# Fitting a Minibinder to a Methanothermobacter Protein

The target is a conserved protein from Methanothermobacter, or possibly one domain of it. Its site spans helix, strand and loop, with hydrophobic side chains lying among acidic ones.

Target sequence: MLSDDKAALYVTGDSLSERALENLMDVIDDRVELEVVNVLEKPWLARERGIIAIPTLERLNPGPERRVIGDLSDADALRRFLGI

Starting minibinder, 91 residues: SEEDKAKAERARRAAIVLLEMVEEDIEEEGPEAPVDGLLKRAFQHIVKKVLKMPVSEEVREKAEKLLEKAKKITTLKELAELAKELIEVLA

The two are predicted to dock like this:
């Protein structure tokens, strides 16, 4: 693995999820390994990981695990959250 | 300018992240698996940002073609190929 940083974005196909992903892609670079989890296709992952709101961005590494809910519209806060 | 180069580089790195996500999905589901609509739209978003930049006519033409192709693809493999092409266009 070329990157140690890891995050997951939990989404459905709705407009709020689309906006969150667009905002995330505006900020992210290849220092972060990103997983996008469509909870309509994989509802067991959301349940298993305790995701109760959509969209949610989860920082898996570096620890501790942290979560942010919503459309991720504050780019500076998002960069700080991801450490980039 | 330096700002324009930085914007293009951020778009290229975002395309790399997208490609990595798609390649992981290919490992799990296979290259012919249906592509998630959100991933298609994320790719389109990146291309649209490139089209708003002051890019060469060659880059603009290639990006416009990528945007049109993205509307028609259906598989993970197809999206991966578009992402690879975008990364090269922005190199």
């Amino acid at each position: 693995m070329l990157s140690d940083d890891k995050a997951a974005l939990y989404v459905t196909g709705d407009s709020l999820s689309e906006r969150a992903l667009e905002n995330l892609m505006d900020v992210i670079d290849d220092r972060v390994e990103l997983e996008v989890v469509n909870v309509l296709e994989k509802p067991w992952l959301a349940r298993e990981r305790g995701i109760i709101a959509i969209p949610t961005l989860e920082r898996l590494n570096p620890g501790p695990e942290r979560r942010v809910i919503g459309d991720l519209s504050d780019a500076d806060a998002l960069r700080r959250f991801l450490g980039i | 300018s330096e700002e324009d180069k930085a914007k293009a580089e951020r778009a290229r790195r975002a395309a790399i992240v997208l490609l990595e996500m798609v390649e992981e999905d290919i490992e799990e589901e296979g290259p012919e698996a249906p592509v998630d609509g959100l991933l298609k739209r994320a790719f389109q978003h990146i291309v649209k940002k490139v089209l708003k930049m002051p890019v060469s006519e060659e880059v603009r033409e290639k990006a416009e073609k990528l945007l049109e192709k993205a509307k028609k693809i259906t598989t993970l493999k197809e999206l991966a190929e578009l992402a690879k092409e975008l990364i090269e266009v922005l190199a």

All structures and binding effects here are model predictions, not experimental findings. Each mutant alters the binder and is compared with the parent sequence, the best design so far, which changes only where stated.

## 1. p.Ala14Val

Ala14, in the binder's first helix, grazes target Met25 and Ile28. How would binding shift with p.Ala14Val?

It would likely weaken. Valine rests against target Met25, and binder Arg10 gains backbone hydrogen bonds, but binder Val17 loses target Ile28 and Leu34. The added bulk may lift this neighbor out of place.

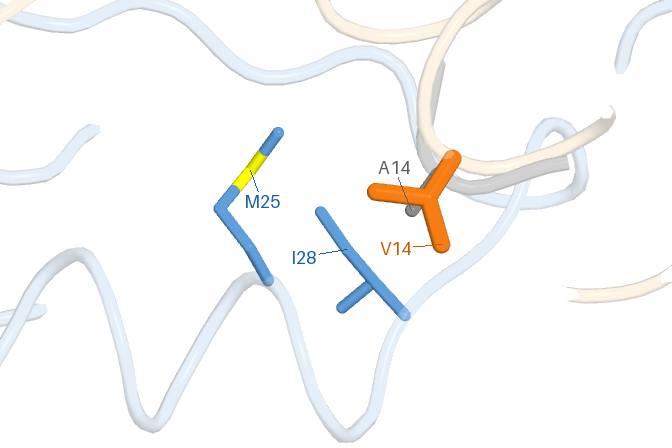
Substitution p.Ala14Val by target Met25 and Ile28, with the old side chain gray, the new one orange and target residues blue. The close-ups each come from a single predicted structure, whose polar contacts are dashed; the text counts only contacts that most of the models share.

## 2. p.Glu29Asp

Binder Glu29, in helix 1, has no lasting target contact. Is p.Glu29Asp predicted to make a better binder?

No, a comparable one. Aspartate keeps the charge and also finds no partner, so the target probably sees little difference.

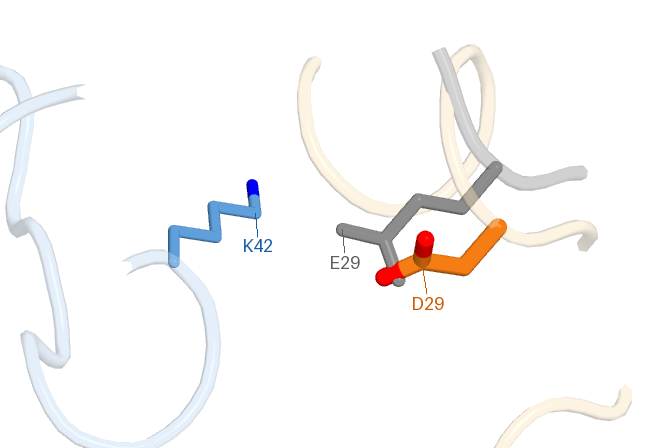
Substitution p.Glu29Asp with target Lys42.

## 3. p.His45Asn

In helix 2, binder His45 lies against target Glu22 and Asp26, hydrogen-bonding to the latter. How is binding affected by p.His45Asn?

Very negatively, by prediction. No reliable bound arrangement emerges. Asparagine can form hydrogen bonds, but may lack the reach and packing surface of the ring.

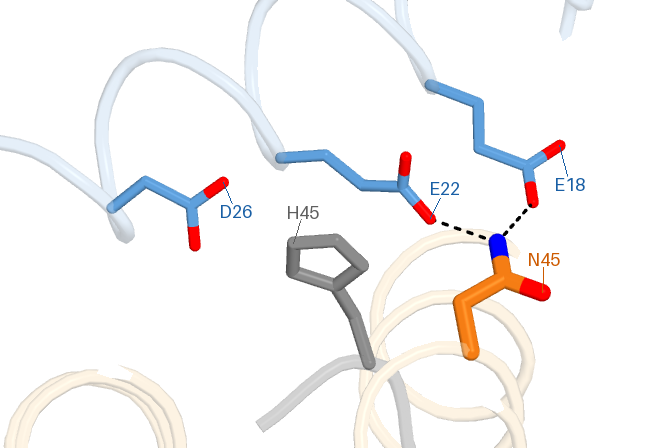
Substitution p.His45Asn with target Glu18, Glu22 and Asp26.

## 4. p.Arg41Asn/p.Lys49Arg

Binder Arg41 and Lys49, in helix 2, form salt bridges with target Glu18 and Asp26, respectively. What would p.Arg41Asn/p.Lys49Arg do to binding?

It would likely weaken it. Asn41 keeps only a hydrogen bond to target Glu18, while Arg49 retains its bridge and adds a hydrogen bond to target Met25's backbone. The lost charge pair is a plausible cause, but neither substitution is tested alone.

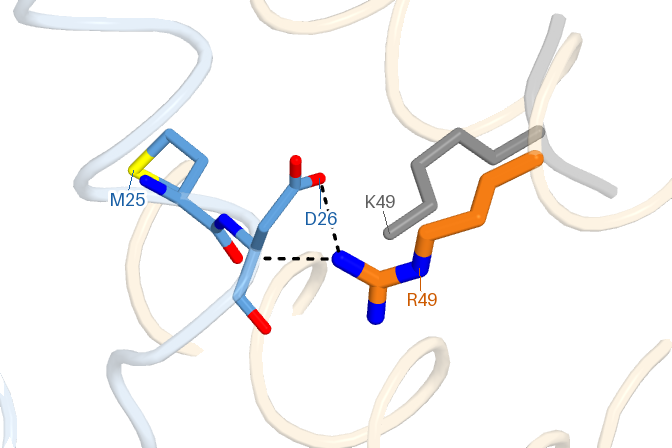
Substitution p.Lys49Arg with target Met25 and Asp26.

## 5. p.Met21Phe

Binder Met21, in helix 1, nestles against target Met25, Leu34 and Val36. Is the p.Met21Phe mutant predicted to bind better?

No, worse. Of those partners, phenylalanine keeps only Val36, although binder Leu38 picks up target Leu21. A large, rigid ring seems to fit this hydrophobic patch poorly.

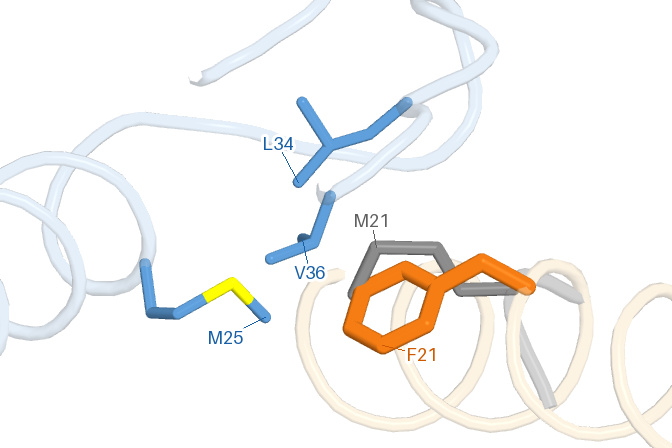
Substitution p.Met21Phe with target Met25, Leu34 and Val36.

## 6. p.Glu20Arg

Binder Glu20, in helix 1, has no consistent partner on the target. How does binding respond to p.Glu20Arg?

Positively, the model says, and this becomes the parent sequence. Arginine hydrogen-bonds to the backbone of target Asp30. The gain could reflect that bond, or simply the removal of negative charge beside an acidic loop.

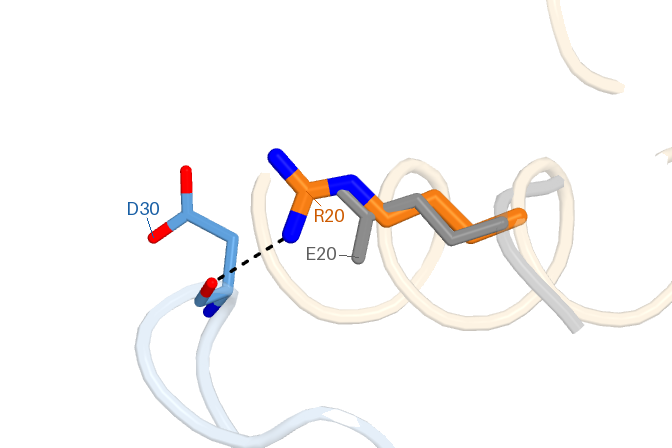
Substitution p.Glu20Arg with target Asp30.

## 7. p.Ala14Gln

Return to binder Ala14, just within reach of target Met25 and Ile28. How would binding shift with p.Ala14Gln?

It is predicted to weaken greatly, and no dependable complex appears. Taken with valine, glutamine suggests that there is little room here, whether the side chain is polar or hydrophobic.

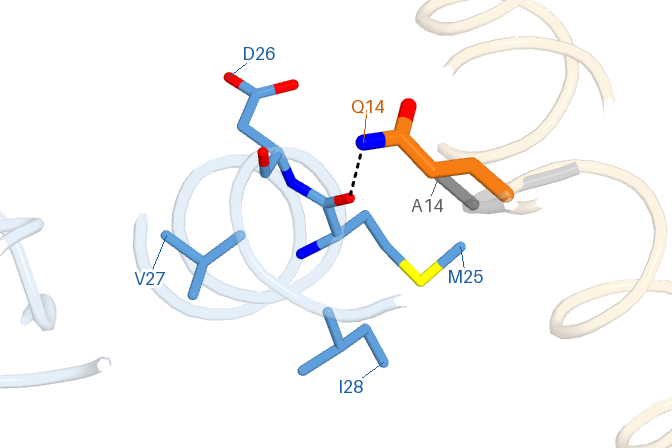
Substitution p.Ala14Gln with target Met25, Asp26, Val27 and Ile28.

## 8. p.Lys5Arg

Binder Lys5 sits early in helix 1, clear of the target. Should we expect a better binder from p.Lys5Arg?

No, the prediction is about the same. Arginine makes no stable contact either, presumably being too distant to matter.

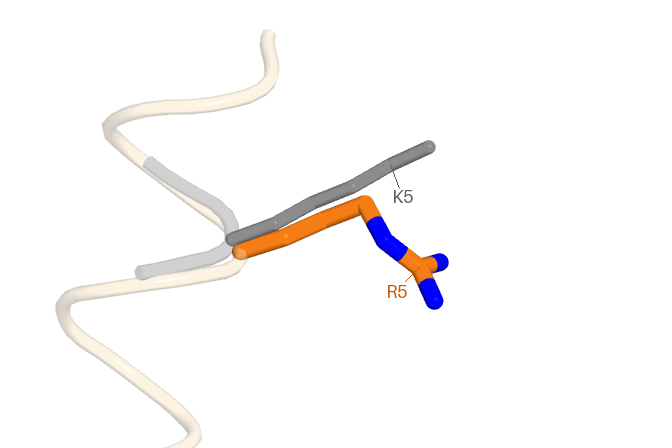
Substitution p.Lys5Arg, with no target residue near enough to draw.

## 9. p.Arg20Asn

Binder Arg20 donates a hydrogen bond to target Asp30's backbone. How is binding affected by p.Arg20Asn?

Hardly at all in the model, though the bond disappears. The earlier gain therefore probably owes more to removing glutamate than to adding arginine. The parent sequence keeps Arg20.

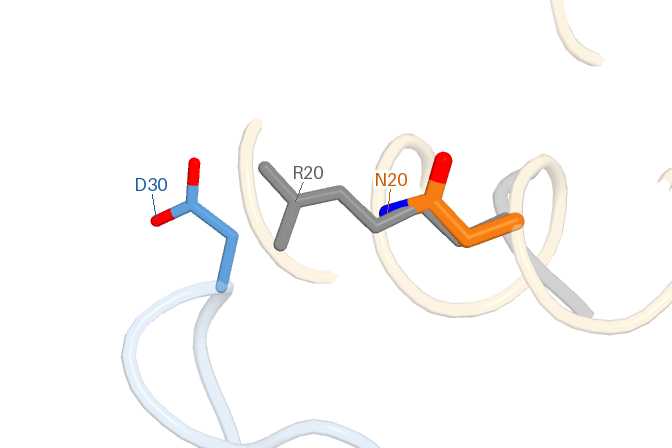
Substitution p.Arg20Asn with target Asp30.

## 10. p.Arg13Ser/p.Glu29His

In helix 1, binder Arg13 leans on target Asp29 and Asp30, while binder Glu29 remains unengaged. Where would p.Arg13Ser/p.Glu29His take binding?

It is predicted to strengthen, and both substitutions enter the parent sequence. Ser13 keeps both loop contacts, and His29 hydrogen-bonds to target Glu41. Target Met25 trades binder Val17 for Ile46, and binder Leu38 leaves target Gly13. Shedding another acid may help, but the credit cannot be divided.

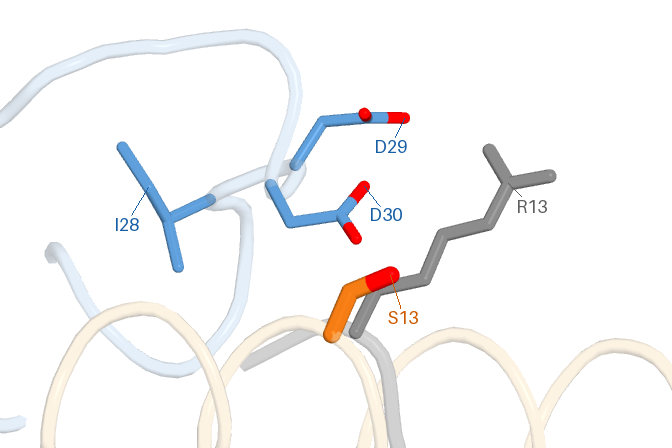
Substitution p.Arg13Ser with target Ile28, Asp29 and Asp30.

## 11. p.His45Tyr

Binder His45 still touches target Glu22 and hydrogen-bonds to target Asp26. Is p.His45Tyr predicted to give the better binder?

No, a far worse one. Tyrosine preserves those interactions, and the only loss is between binder Ser13 and target Asp30. The contacts do not explain so large a drop.

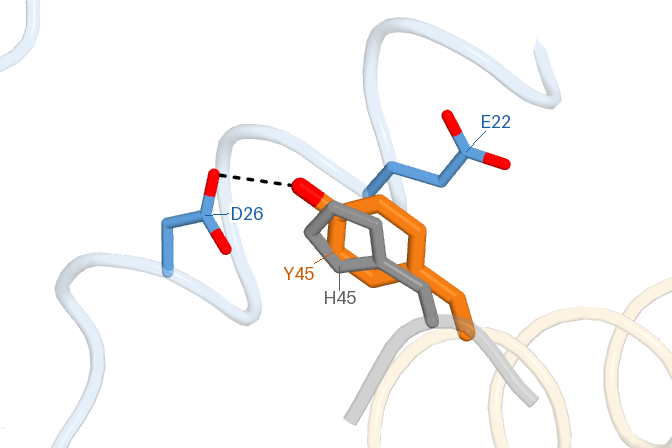
Substitution p.His45Tyr with target Glu22 and Asp26.

## 12. p.Val17Ser

Binder Val17, midway along helix 1, sits against target Ile28, Asp30 and Leu34. What happens to binding with p.Val17Ser?

Predicted binding falls steeply. Serine only skims target Met25 and the loop around target Asp30. It is probably too small and polar to replace valine's hydrophobic packing.

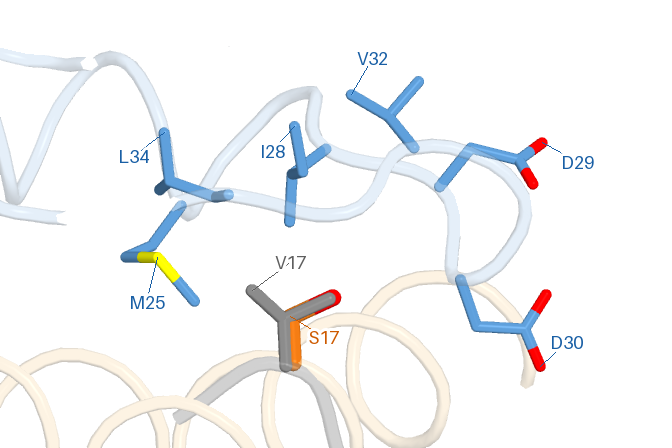
Substitution p.Val17Ser with target Met25, Ile28, Asp29, Asp30, Val32 and Leu34.

## 13. p.Arg10Lys

Binder Arg10, in helix 1, lies near another positive charge, target Arg79. How would binding shift with p.Arg10Lys?

It would probably stay about level. Lysine hydrogen-bonds to target Val27's backbone, but this exchange of one cation for another apparently brings little net benefit.

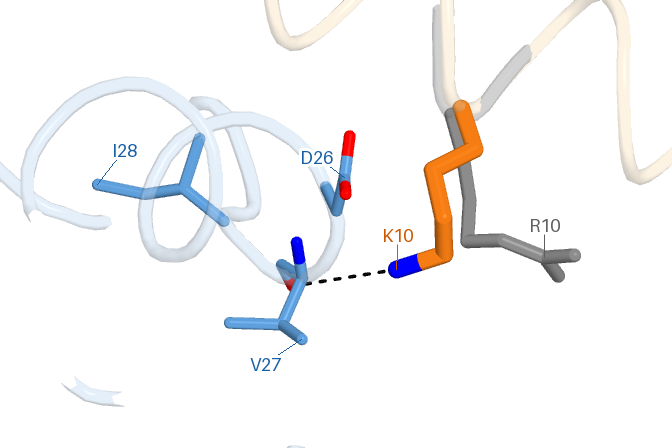
Substitution p.Arg10Lys with target Asp26, Val27 and Ile28.

## 14. p.Met21Val

Binder Met21 spans target Met25, Leu34 and Val36. Is the p.Met21Val mutant predicted to bind better?

Yes, and it becomes the parent sequence. Valine gives up target Met25 but holds both strand residues. Given phenylalanine's result, a compact hydrophobic group seems to suit this spot, and valine also has less flexibility to lose on binding than methionine.

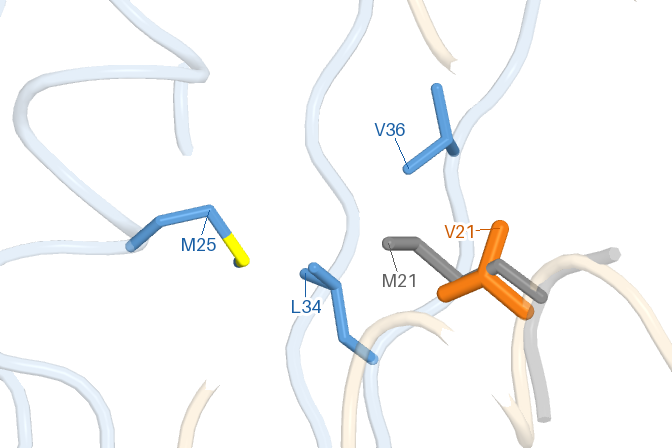
Substitution p.Met21Val with target Met25, Leu34 and Val36.

## 15. p.Val17Glu/p.His45Gln

Binder Val17 meets target Ile28, Asp30 and Leu34, and binder His45 meets target Glu22 and Asp26. How is binding affected by p.Val17Glu/p.His45Gln?

The prediction is much poorer, with no trustworthy placement of the binder. Glutamate likely suits neither hydrophobic nor acidic neighbors, and glutamine lacks histidine's ring. Either or both could be responsible.

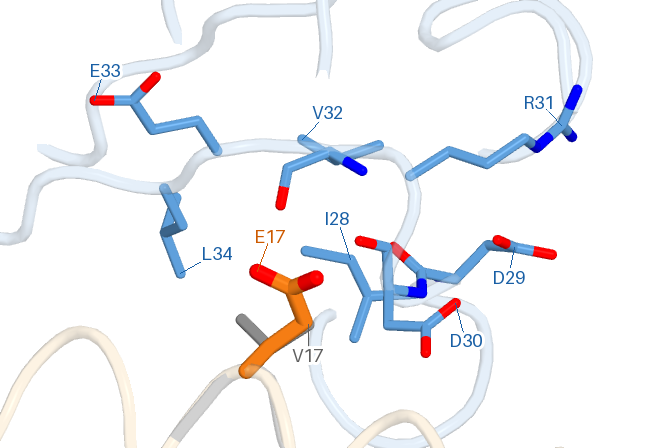
Substitution p.Val17Glu, overlaid on the earlier design's pose, with target Ile28 through Leu34.

## 16. p.Val17Phe

Stay with binder Val17, against target Ile28, Asp30 and Leu34. How would binding change with p.Val17Phe?

It would likely weaken sharply, and the model finds no convincing way to seat the binder. Hydrophobicity alone appears insufficient: the ring probably overfills a space that serine underfills.

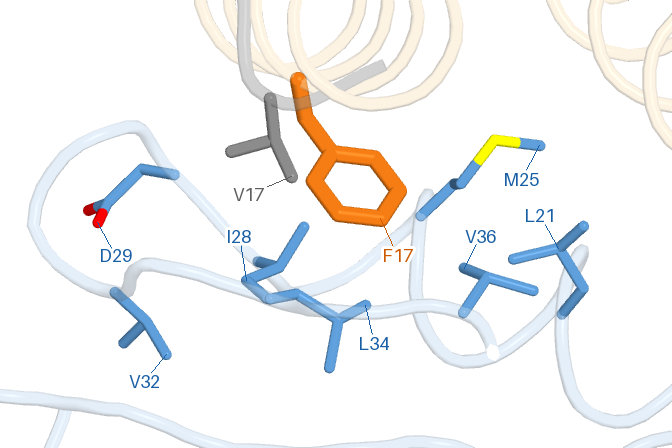
Substitution p.Val17Phe with target residues including Met25, Ile28 and Leu34.

## 17. p.Lys49Tyr

Binder Lys49 forms a salt bridge with target Asp26. Is p.Lys49Tyr predicted to improve the binder?

No, it comes out far worse, with the bound geometry uncertain. Neutral tyrosine cannot supply the charge pair, which likely helps anchor helix 2.

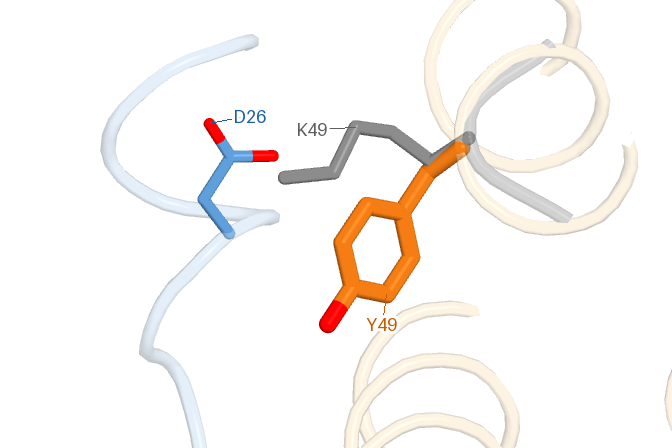
Substitution p.Lys49Tyr, overlaid on the earlier design's pose, with target Asp26.

## 18. p.Leu18Ile

Binder Leu18, in helix 1, brushes target Met25. How does binding respond to p.Leu18Ile?

It scarcely does, in the model. Isoleucine settles more fully against that methionine, but the two isomers seem to serve about equally well. Leu18 stays.

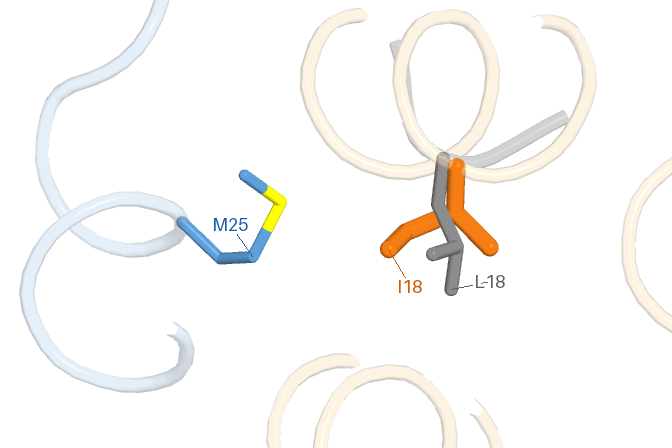
Substitution p.Leu18Ile with target Met25.

## What the target wants

The best design carries p.Arg13Ser/p.Glu20Arg/p.Met21Val/p.Glu29His. It is predicted to bind far better than the start, through a confidently modelled interface.

Final sequence: SEEDKAKAERARSAAIVLLRVVEEDIEEHGPEAPVDGLLKRAFQHIVKKVLKMPVSEEVREKAEKLLEKAKKITTLKELAELAKELIEVLA

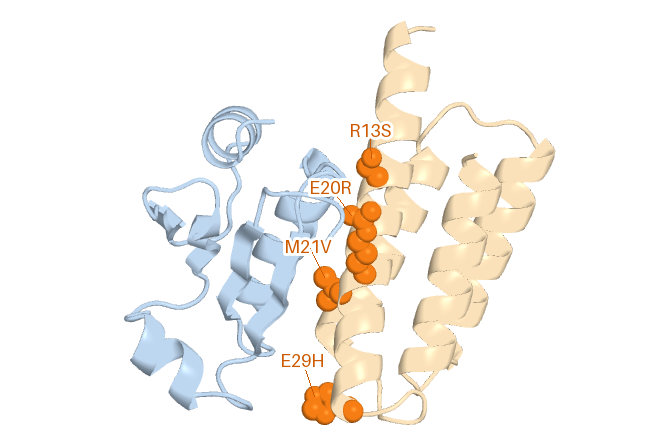
The final complex, target pale blue and binder pale orange, with side chains that differ from the start as orange spheres.

On helix 1, the predictions favor compact hydrophobic residues: Ala14 against target Met25, Val17 against target Ile28 and Leu34, and Val21 against target Leu34 and Val36. Beside the acidic loop, binder position 20 does about equally well with arginine or asparagine. Binder Ser13 and His29 are supported only as a pair.

On helix 2, they favor His45 against target Glu22 and Asp26, flanked by positive charges: position 49 for target Asp26 and, less certainly, position 41 for target Glu18. Binder Leu38, Ala42 and Ile46 add hydrophobic packing, and binder Glu28 pairs with target Lys42, though none of these is varied.

The predictions argue against enlarging binder Ala14, placing phenylalanine at 17 or 21, making 17 polar, leaving glutamate at 20, replacing His45, or giving up the salt bridges of helix 2.